# Tuning a minibinder against a Cytophagales nuclear pore complex subunit

The target is a nuclear pore complex subunit from Cytophagales, possibly a single domain of it.

Target sequence: MEKFFIEPTRVTPLVNFDPEEGILEVKGRSSPENSILFYQKIIDSLDEFAESGGDEFTANFSFEYFNTSSSKCLFDVFKKLSKINDEGKELTINWFYEEDDEDMMEAGEDYADLLDLDFNFREIEEFD

Starting binder: NNARLLFSASEDGILPEEFAAKDENGNDIIVVVLRVVLTEADKDDAEKERSGIVVNGVLTHVFYFPPEEEELAKGFALMLLRMKLRRRRAAQ

All structures and binding effects here are computed predictions, and none has been measured experimentally.

## F65G

The starting binder is our first template, the design each variant is built on and compared with. Its F65, on strand 5, rests against the target's K72 and F75.

With F65G, the binder likely ranks far below the template, and the model cannot place it reliably. Glycine has no side chain and favors strands poorly, so both the contact and the fold may suffer.

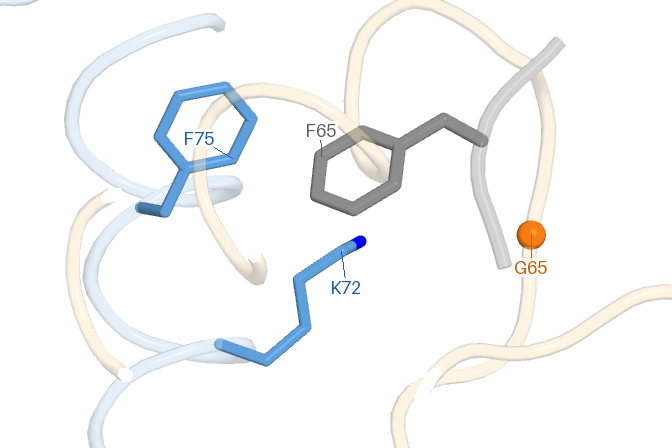
F65G overlaid on the template's pose near K72 and F75, with the old side chain gray, the new one orange and target residues blue. Dashes in these pictures mark polar contacts in a single prediction; the text follows the consensus of the predictions, so the two can differ.

## K48E and M83L

K48, in helix 1, sits near the target's similarly charged R29 and hydrogen-bonds to N67 through its backbone. M83, in helix 2, leans on the target's F66.

This variant is predicted to bind more favorably and becomes the template. E48 hydrogen-bonds to the target's T68, backbone included, and the binder's K84 now touches T68 too. L83 only grazes the target's F66, S71 and A107. Replacing repulsion with hydrogen bonds plausibly helps, though the pairing prevents assigning credit.

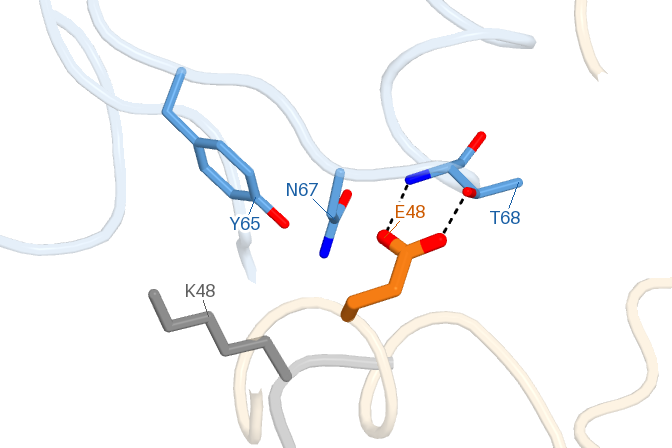
K48E near the target's Y65, N67 and T68, with the old binder overlaid on the new pose.

## S51T

S51, in helix 1, fits against the target's T68 and S69.

The predicted verdict on threonine is detrimental. T51 keeps no stable contact and the binder's F63 loses T68, although its Y64 gains a backbone hydrogen bond to the target's K72. The extra methyl group may crowd a tight spot.

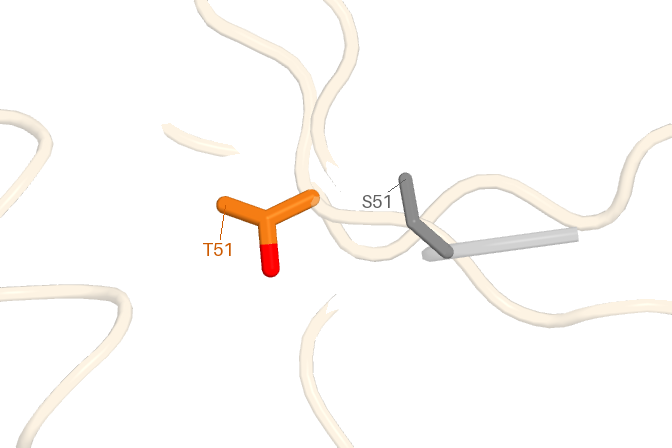
S51T, with the old binder overlaid on the new pose.

## E70Q

E70, in helix 2, has no lasting contact with the target.

With E70Q, the binder likely ranks above the template, so the mutation stays. Q70 makes no lasting contact either, and the binder's K84 stops packing against the target's T68. The contacts do not explain the gain.

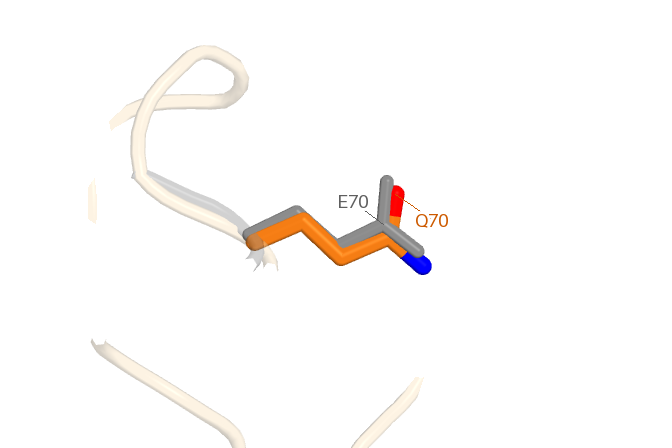
E70Q, with no target residue close enough to draw.

## F63Y and E69S

F63, on strand 5, covers the target's T68, S69 and K72. The loop residue E69 forms a salt bridge with the target's K79.

The modelled variant binds far less favorably. Y63 still touches K72 and hydrogen-bonds to the T68 backbone, but no longer packs on T68 or S69. The new serine merely brushes K79. Lost packing, the lost charge pair or both could be responsible.

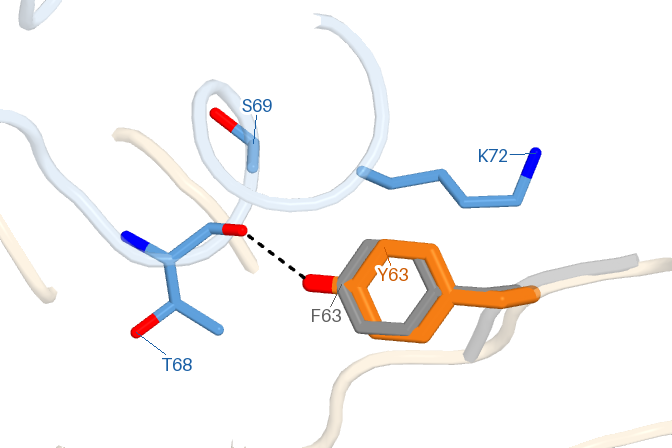
F63Y beside the target's T68, S69 and K72.

## M79A and L80F

Both positions lie in helix 2. M79 lies against the target's D110 and Y111, while L80 lightly touches T68 and S71.

The pair is predicted to be highly detrimental. A79 reaches only D110, F80 presses on T68, and the binder's F63 loses the target's S69. Alanine may leave a gap by Y111, or the new ring may crowd its neighbors.

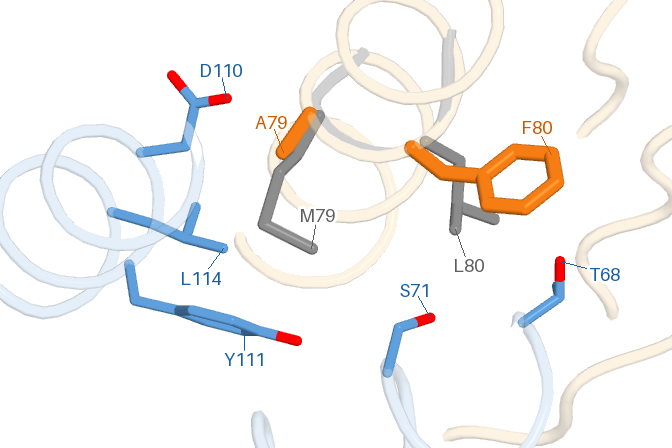
M79A and L80F among the target's T68, S71, D110, Y111 and L114.

## S51T on the updated template

In the template carrying E70Q, helix 1's S51 contacts the target's N67.

With S51T, the binder again likely ranks below the template. T51 disengages, the binder's E47 loses the target's R29 and S31, and E48 loses Y65. The Y64 backbone bond to K72 reappears, but a branched side chain seems to unsettle helix 1.

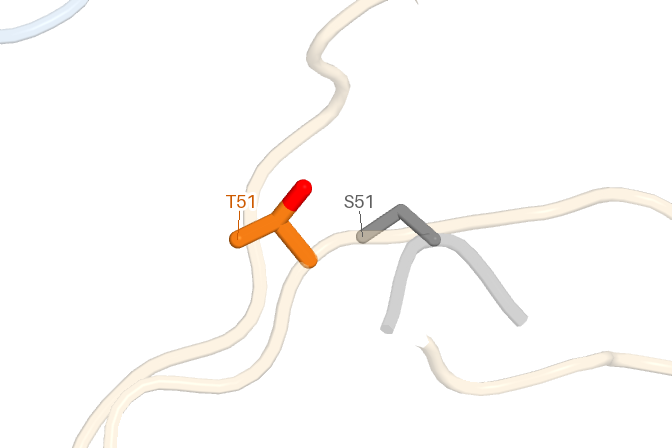
S51T in the updated template, with the old binder overlaid on the new pose.

## R86M

R86, in helix 2, lies along the target's D103 and E106 and forms salt bridges with E106 and D110.

In the modelled complex, the R86M variant binds much less favorably. Methionine keeps the packing but forms neither bridge, and the binder's E47 and E48 also lose contacts. New ones, including a bridge from the binder's R82 to E106, do not compensate. This acidic patch appears to need a positive charge at 86.

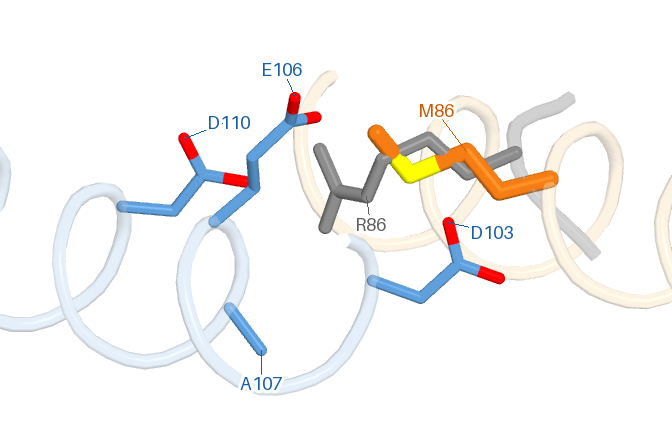
R86M facing the target's D103, E106, A107 and D110.

## E48Y and F63Q

Helix 1's E48 hydrogen-bonds to the target's Y65 and T68, and strand 5's F63 spans T68, S69 and K72.

The computed verdict is strongly detrimental, with no dependable binding pose. Removing both a carboxylate and a hydrophobic ring around T68 may leave too little to anchor the binder.

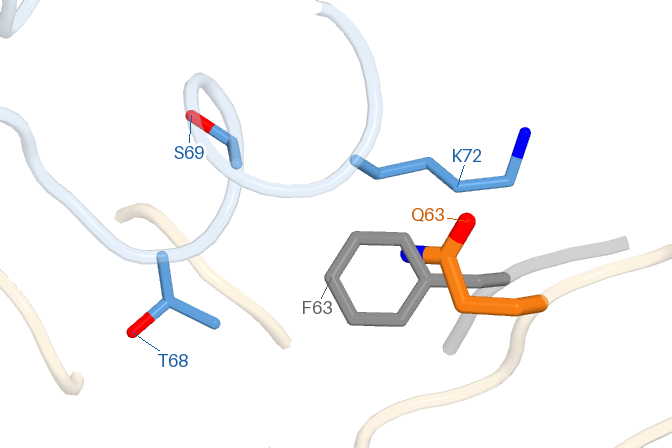
F63Q near the target's T68, S69 and K72.

## E48K and K84L

E48 in helix 1 and K84 in helix 2 both hydrogen-bond to the target's T68.

With these mutations, the binder likely ranks far below the template. K48 finds no stable partner and L84 only skims T68. The binder's R50 and F63 also lose packing, while L83 gains some. Neither new side chain replaces the polar bonds to T68, a plausible cause.

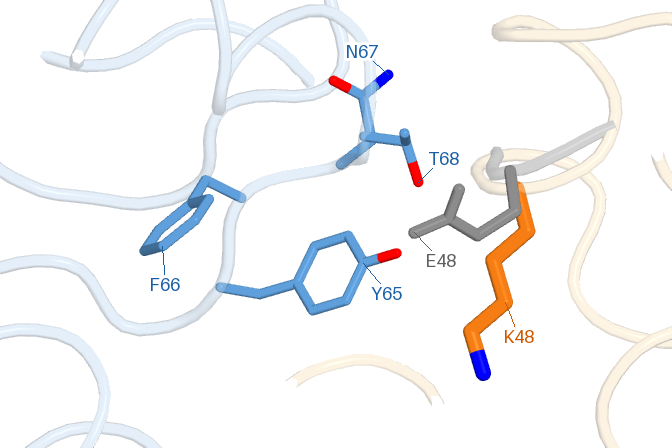
E48K near the target's Y65, F66, N67 and T68.

## F63Y and K84N

F63 on strand 5 covers the target's T68, S69 and K72, while helix 2's K84 hydrogen-bonds to T68.

The variant is expected to bind far less favorably. N84 preserves the hydrogen bond and the binder's L72 gains the target's L114, but Y63 again trades packing for a bond to the T68 backbone. Suspicion falls on the added hydroxyl, although F63Y is never tested alone.

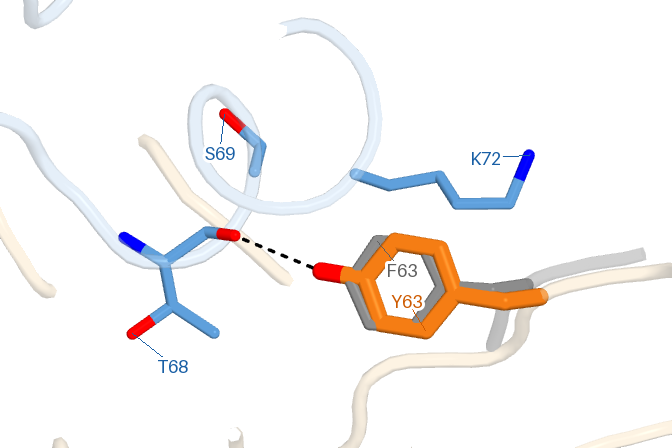
F63Y against the target's T68, S69 and K72.

## E69K and A90V

The loop residue E69 pairs with the target's K79, and A90, in helix 2, just reaches D103.

The pair is predicted to do substantial harm. K69 puts a positive charge beside K79, and V90 has no consistent contact. The binder's R50 and R86 gain bonds to the target's S31 and D103, respectively. Turning attraction into repulsion is the likeliest cause, though valine may contribute.

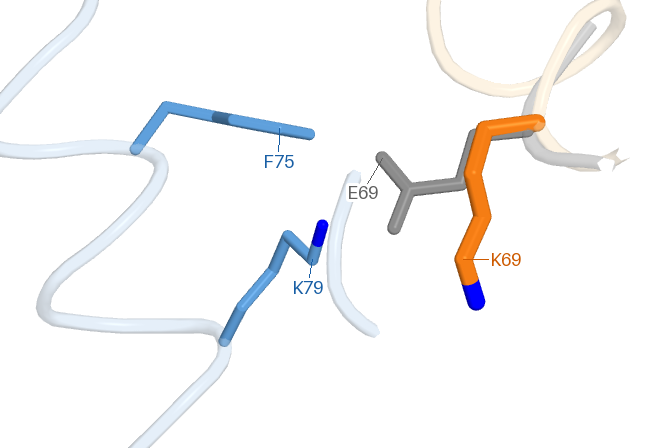
E69K near the target's F75 and K79.

## E48K

This variant changes only E48, helix 1's hydrogen-bonding partner for the target's Y65 and T68.

With E48K, the binder likely ranks below the template. K48 holds no contact, and the binder's E47 and R50 lose bonds to the target's R29 and S31. Glutamate itself therefore seems to help seat this helix. The drop is smaller than with K84L included, suggesting that K84 contributes too.

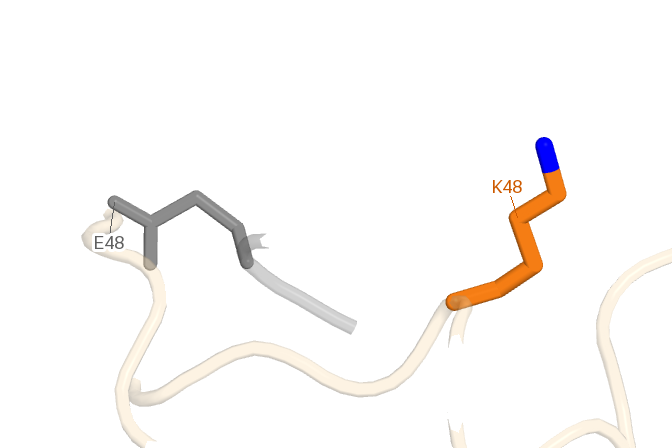
E48K, with the old binder overlaid on the new pose.

## R86N and A90Y

In helix 2, R86 bridges to the target's E106 and D110, while A90 grazes D103.

Simulations predict that this variant binds much less favorably. N86 keeps just a hydrogen bond to E106. Y90 reaches the target's E102 and D103 and hydrogen-bonds to the former, but these neutral contacts apparently cannot replace arginine's charge.

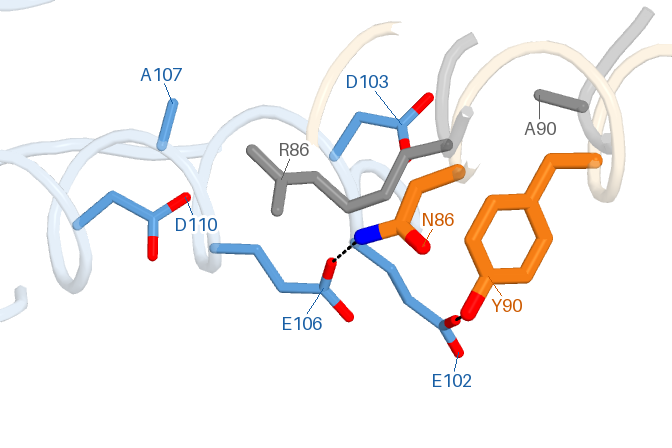
R86N and A90Y beside the target's E102, D103, E106 and D110.

## E48K and R86T

E48 ties helix 1 to the target's Y65 and T68, and R86 ties helix 2 to D103, E106 and D110.

The predicted effect is severely detrimental, and the binder shifts position. K48 disengages, its neighbors E47 and R50 lose bonds, and T86 touches only D103. The drop exceeds that of E48K alone, again consistent with a need for charge at 86.

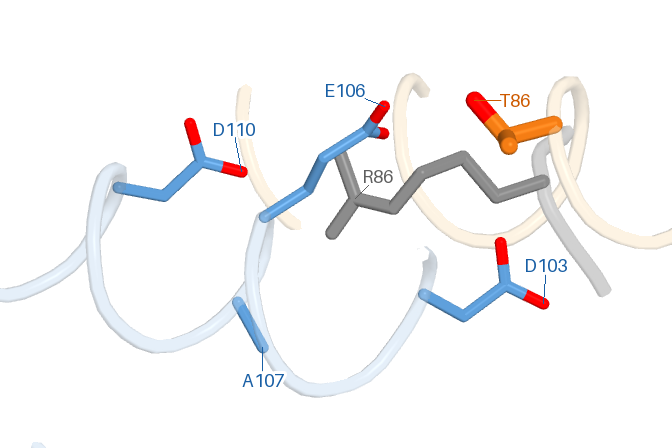
R86T near the target's D103, E106, A107 and D110.

## L72F

L72, in helix 2, nestles against the target's F75.

With L72F, the binder likely ranks far below the template. Yet F72 touches the target's F75, K79 and L114, and the binder's L83 gains packing on F66. The contacts do not explain the loss, though the ring may be too bulky here.

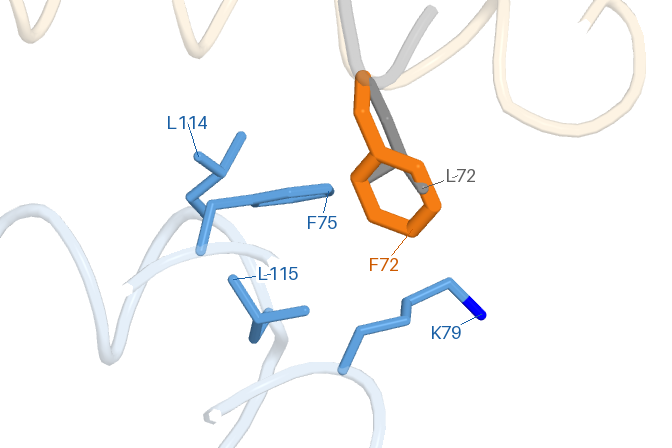
L72F among the target's F75, K79, L114 and L115.

## E47P and E48I

In helix 1, E47 forms a salt bridge with the target's R29 and a hydrogen bond with S31. E48 bonds to Y65 and T68.

The modelled variant binds far less favorably. Neither replacement holds a contact, and the binder's R50 loses the target's S31 and E33. Nonpolar side chains cannot rebuild this polar network, and proline may also distort the helix.

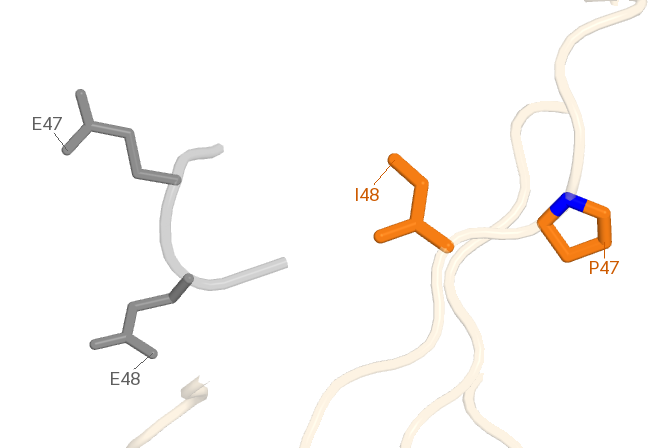
E47P and E48I, with the old binder overlaid on the new pose.

## N25D and P66T

N25 and P66 sit in binder loops, neither in regular contact with the target.

The computed verdict is beneficial, and this variant becomes the template. Neither new residue engages the target steadily. Elsewhere, the binder's S51 hydrogen-bonds to the target's S69 and its Y64 backbone to K72, while its E69 nears the similarly charged D76. The effect seems indirect, and the Y64 bond also appears in lower-ranked variants, so it cannot be the whole explanation.

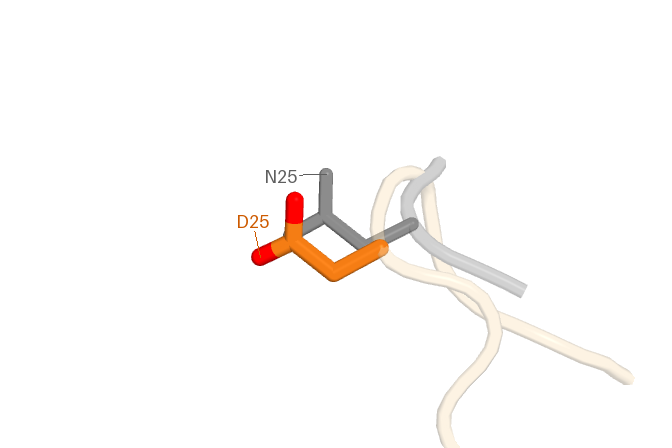
N25D, with no target residue close enough to draw.

## R87L

R87, in helix 2, rests on the target's Y65 and hydrogen-bonds to the F66 backbone.

With R87L, the binder likely ranks below the template. Leucine keeps the Y65 contact but cannot donate a side-chain hydrogen bond, which probably accounts for the decline.

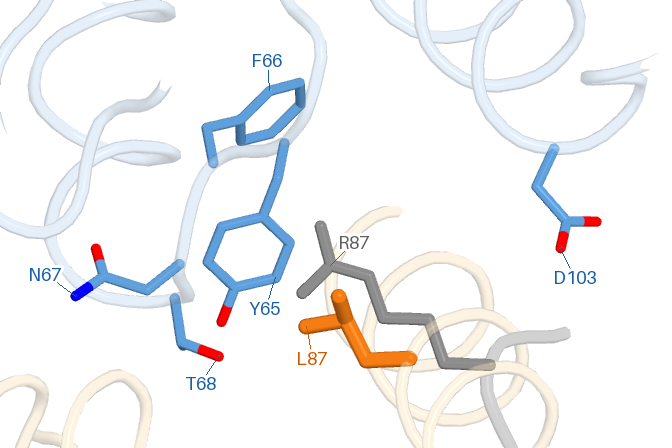
R87L near the target's Y65, F66, N67, T68 and D103.

## The resulting design

The best design carries N25D, K48E, P66T, E70Q and M83L. It is predicted to bind far better than the starting binder, with a confidently modelled interface.

Final binder: NNARLLFSASEDGILPEEFAAKDEDGNDIIVVVLRVVLTEADKDDAEEERSGIVVNGVLTHVFYFTPEEQELAKGFALMLLRLKLRRRRAAQ

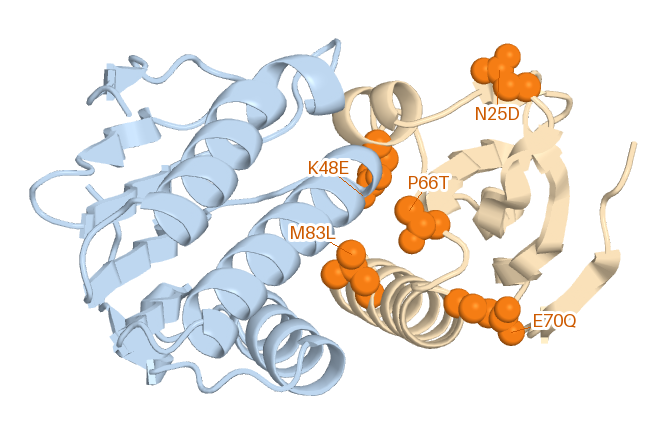
The final complex, with the target pale blue, the binder pale orange and mutated side chains as orange spheres.

## What this target wants

Around the target's R29, S31 and Y65 to S69, the predictions favor a polar network: glutamates at binder positions 47 and 48, a small serine at 51, lysine at 84 and arginine at 87. Lysine at 48, threonine at 51 and leucine at 87 each lower the predicted ranking alone.

Along the target's T68 to F75, they favor closely fitted hydrophobic side chains: phenylalanine at binder positions 63 and 65, and leucine at 72. The binder's F76 shares this surface but is untested, and its M79 covers the target's Y111. Removing the ring at 65 or adding one at 72 is heavily penalized, as is every paired change involving a more polar residue at 63.

At the edges, they favor complementary charges, with the binder's R86 facing E106 and D110, and its E69 facing K79. Evidence for E47, F63, E69, M79 and K84 comes only from paired mutations, so it is less firm.

Overall, the predictions discourage trading salt bridges for neutral contacts or adding bulk simply to touch more of the target. Positions without direct contacts are worth exploring, since E70Q and the N25D/P66T pair both improve predicted binding.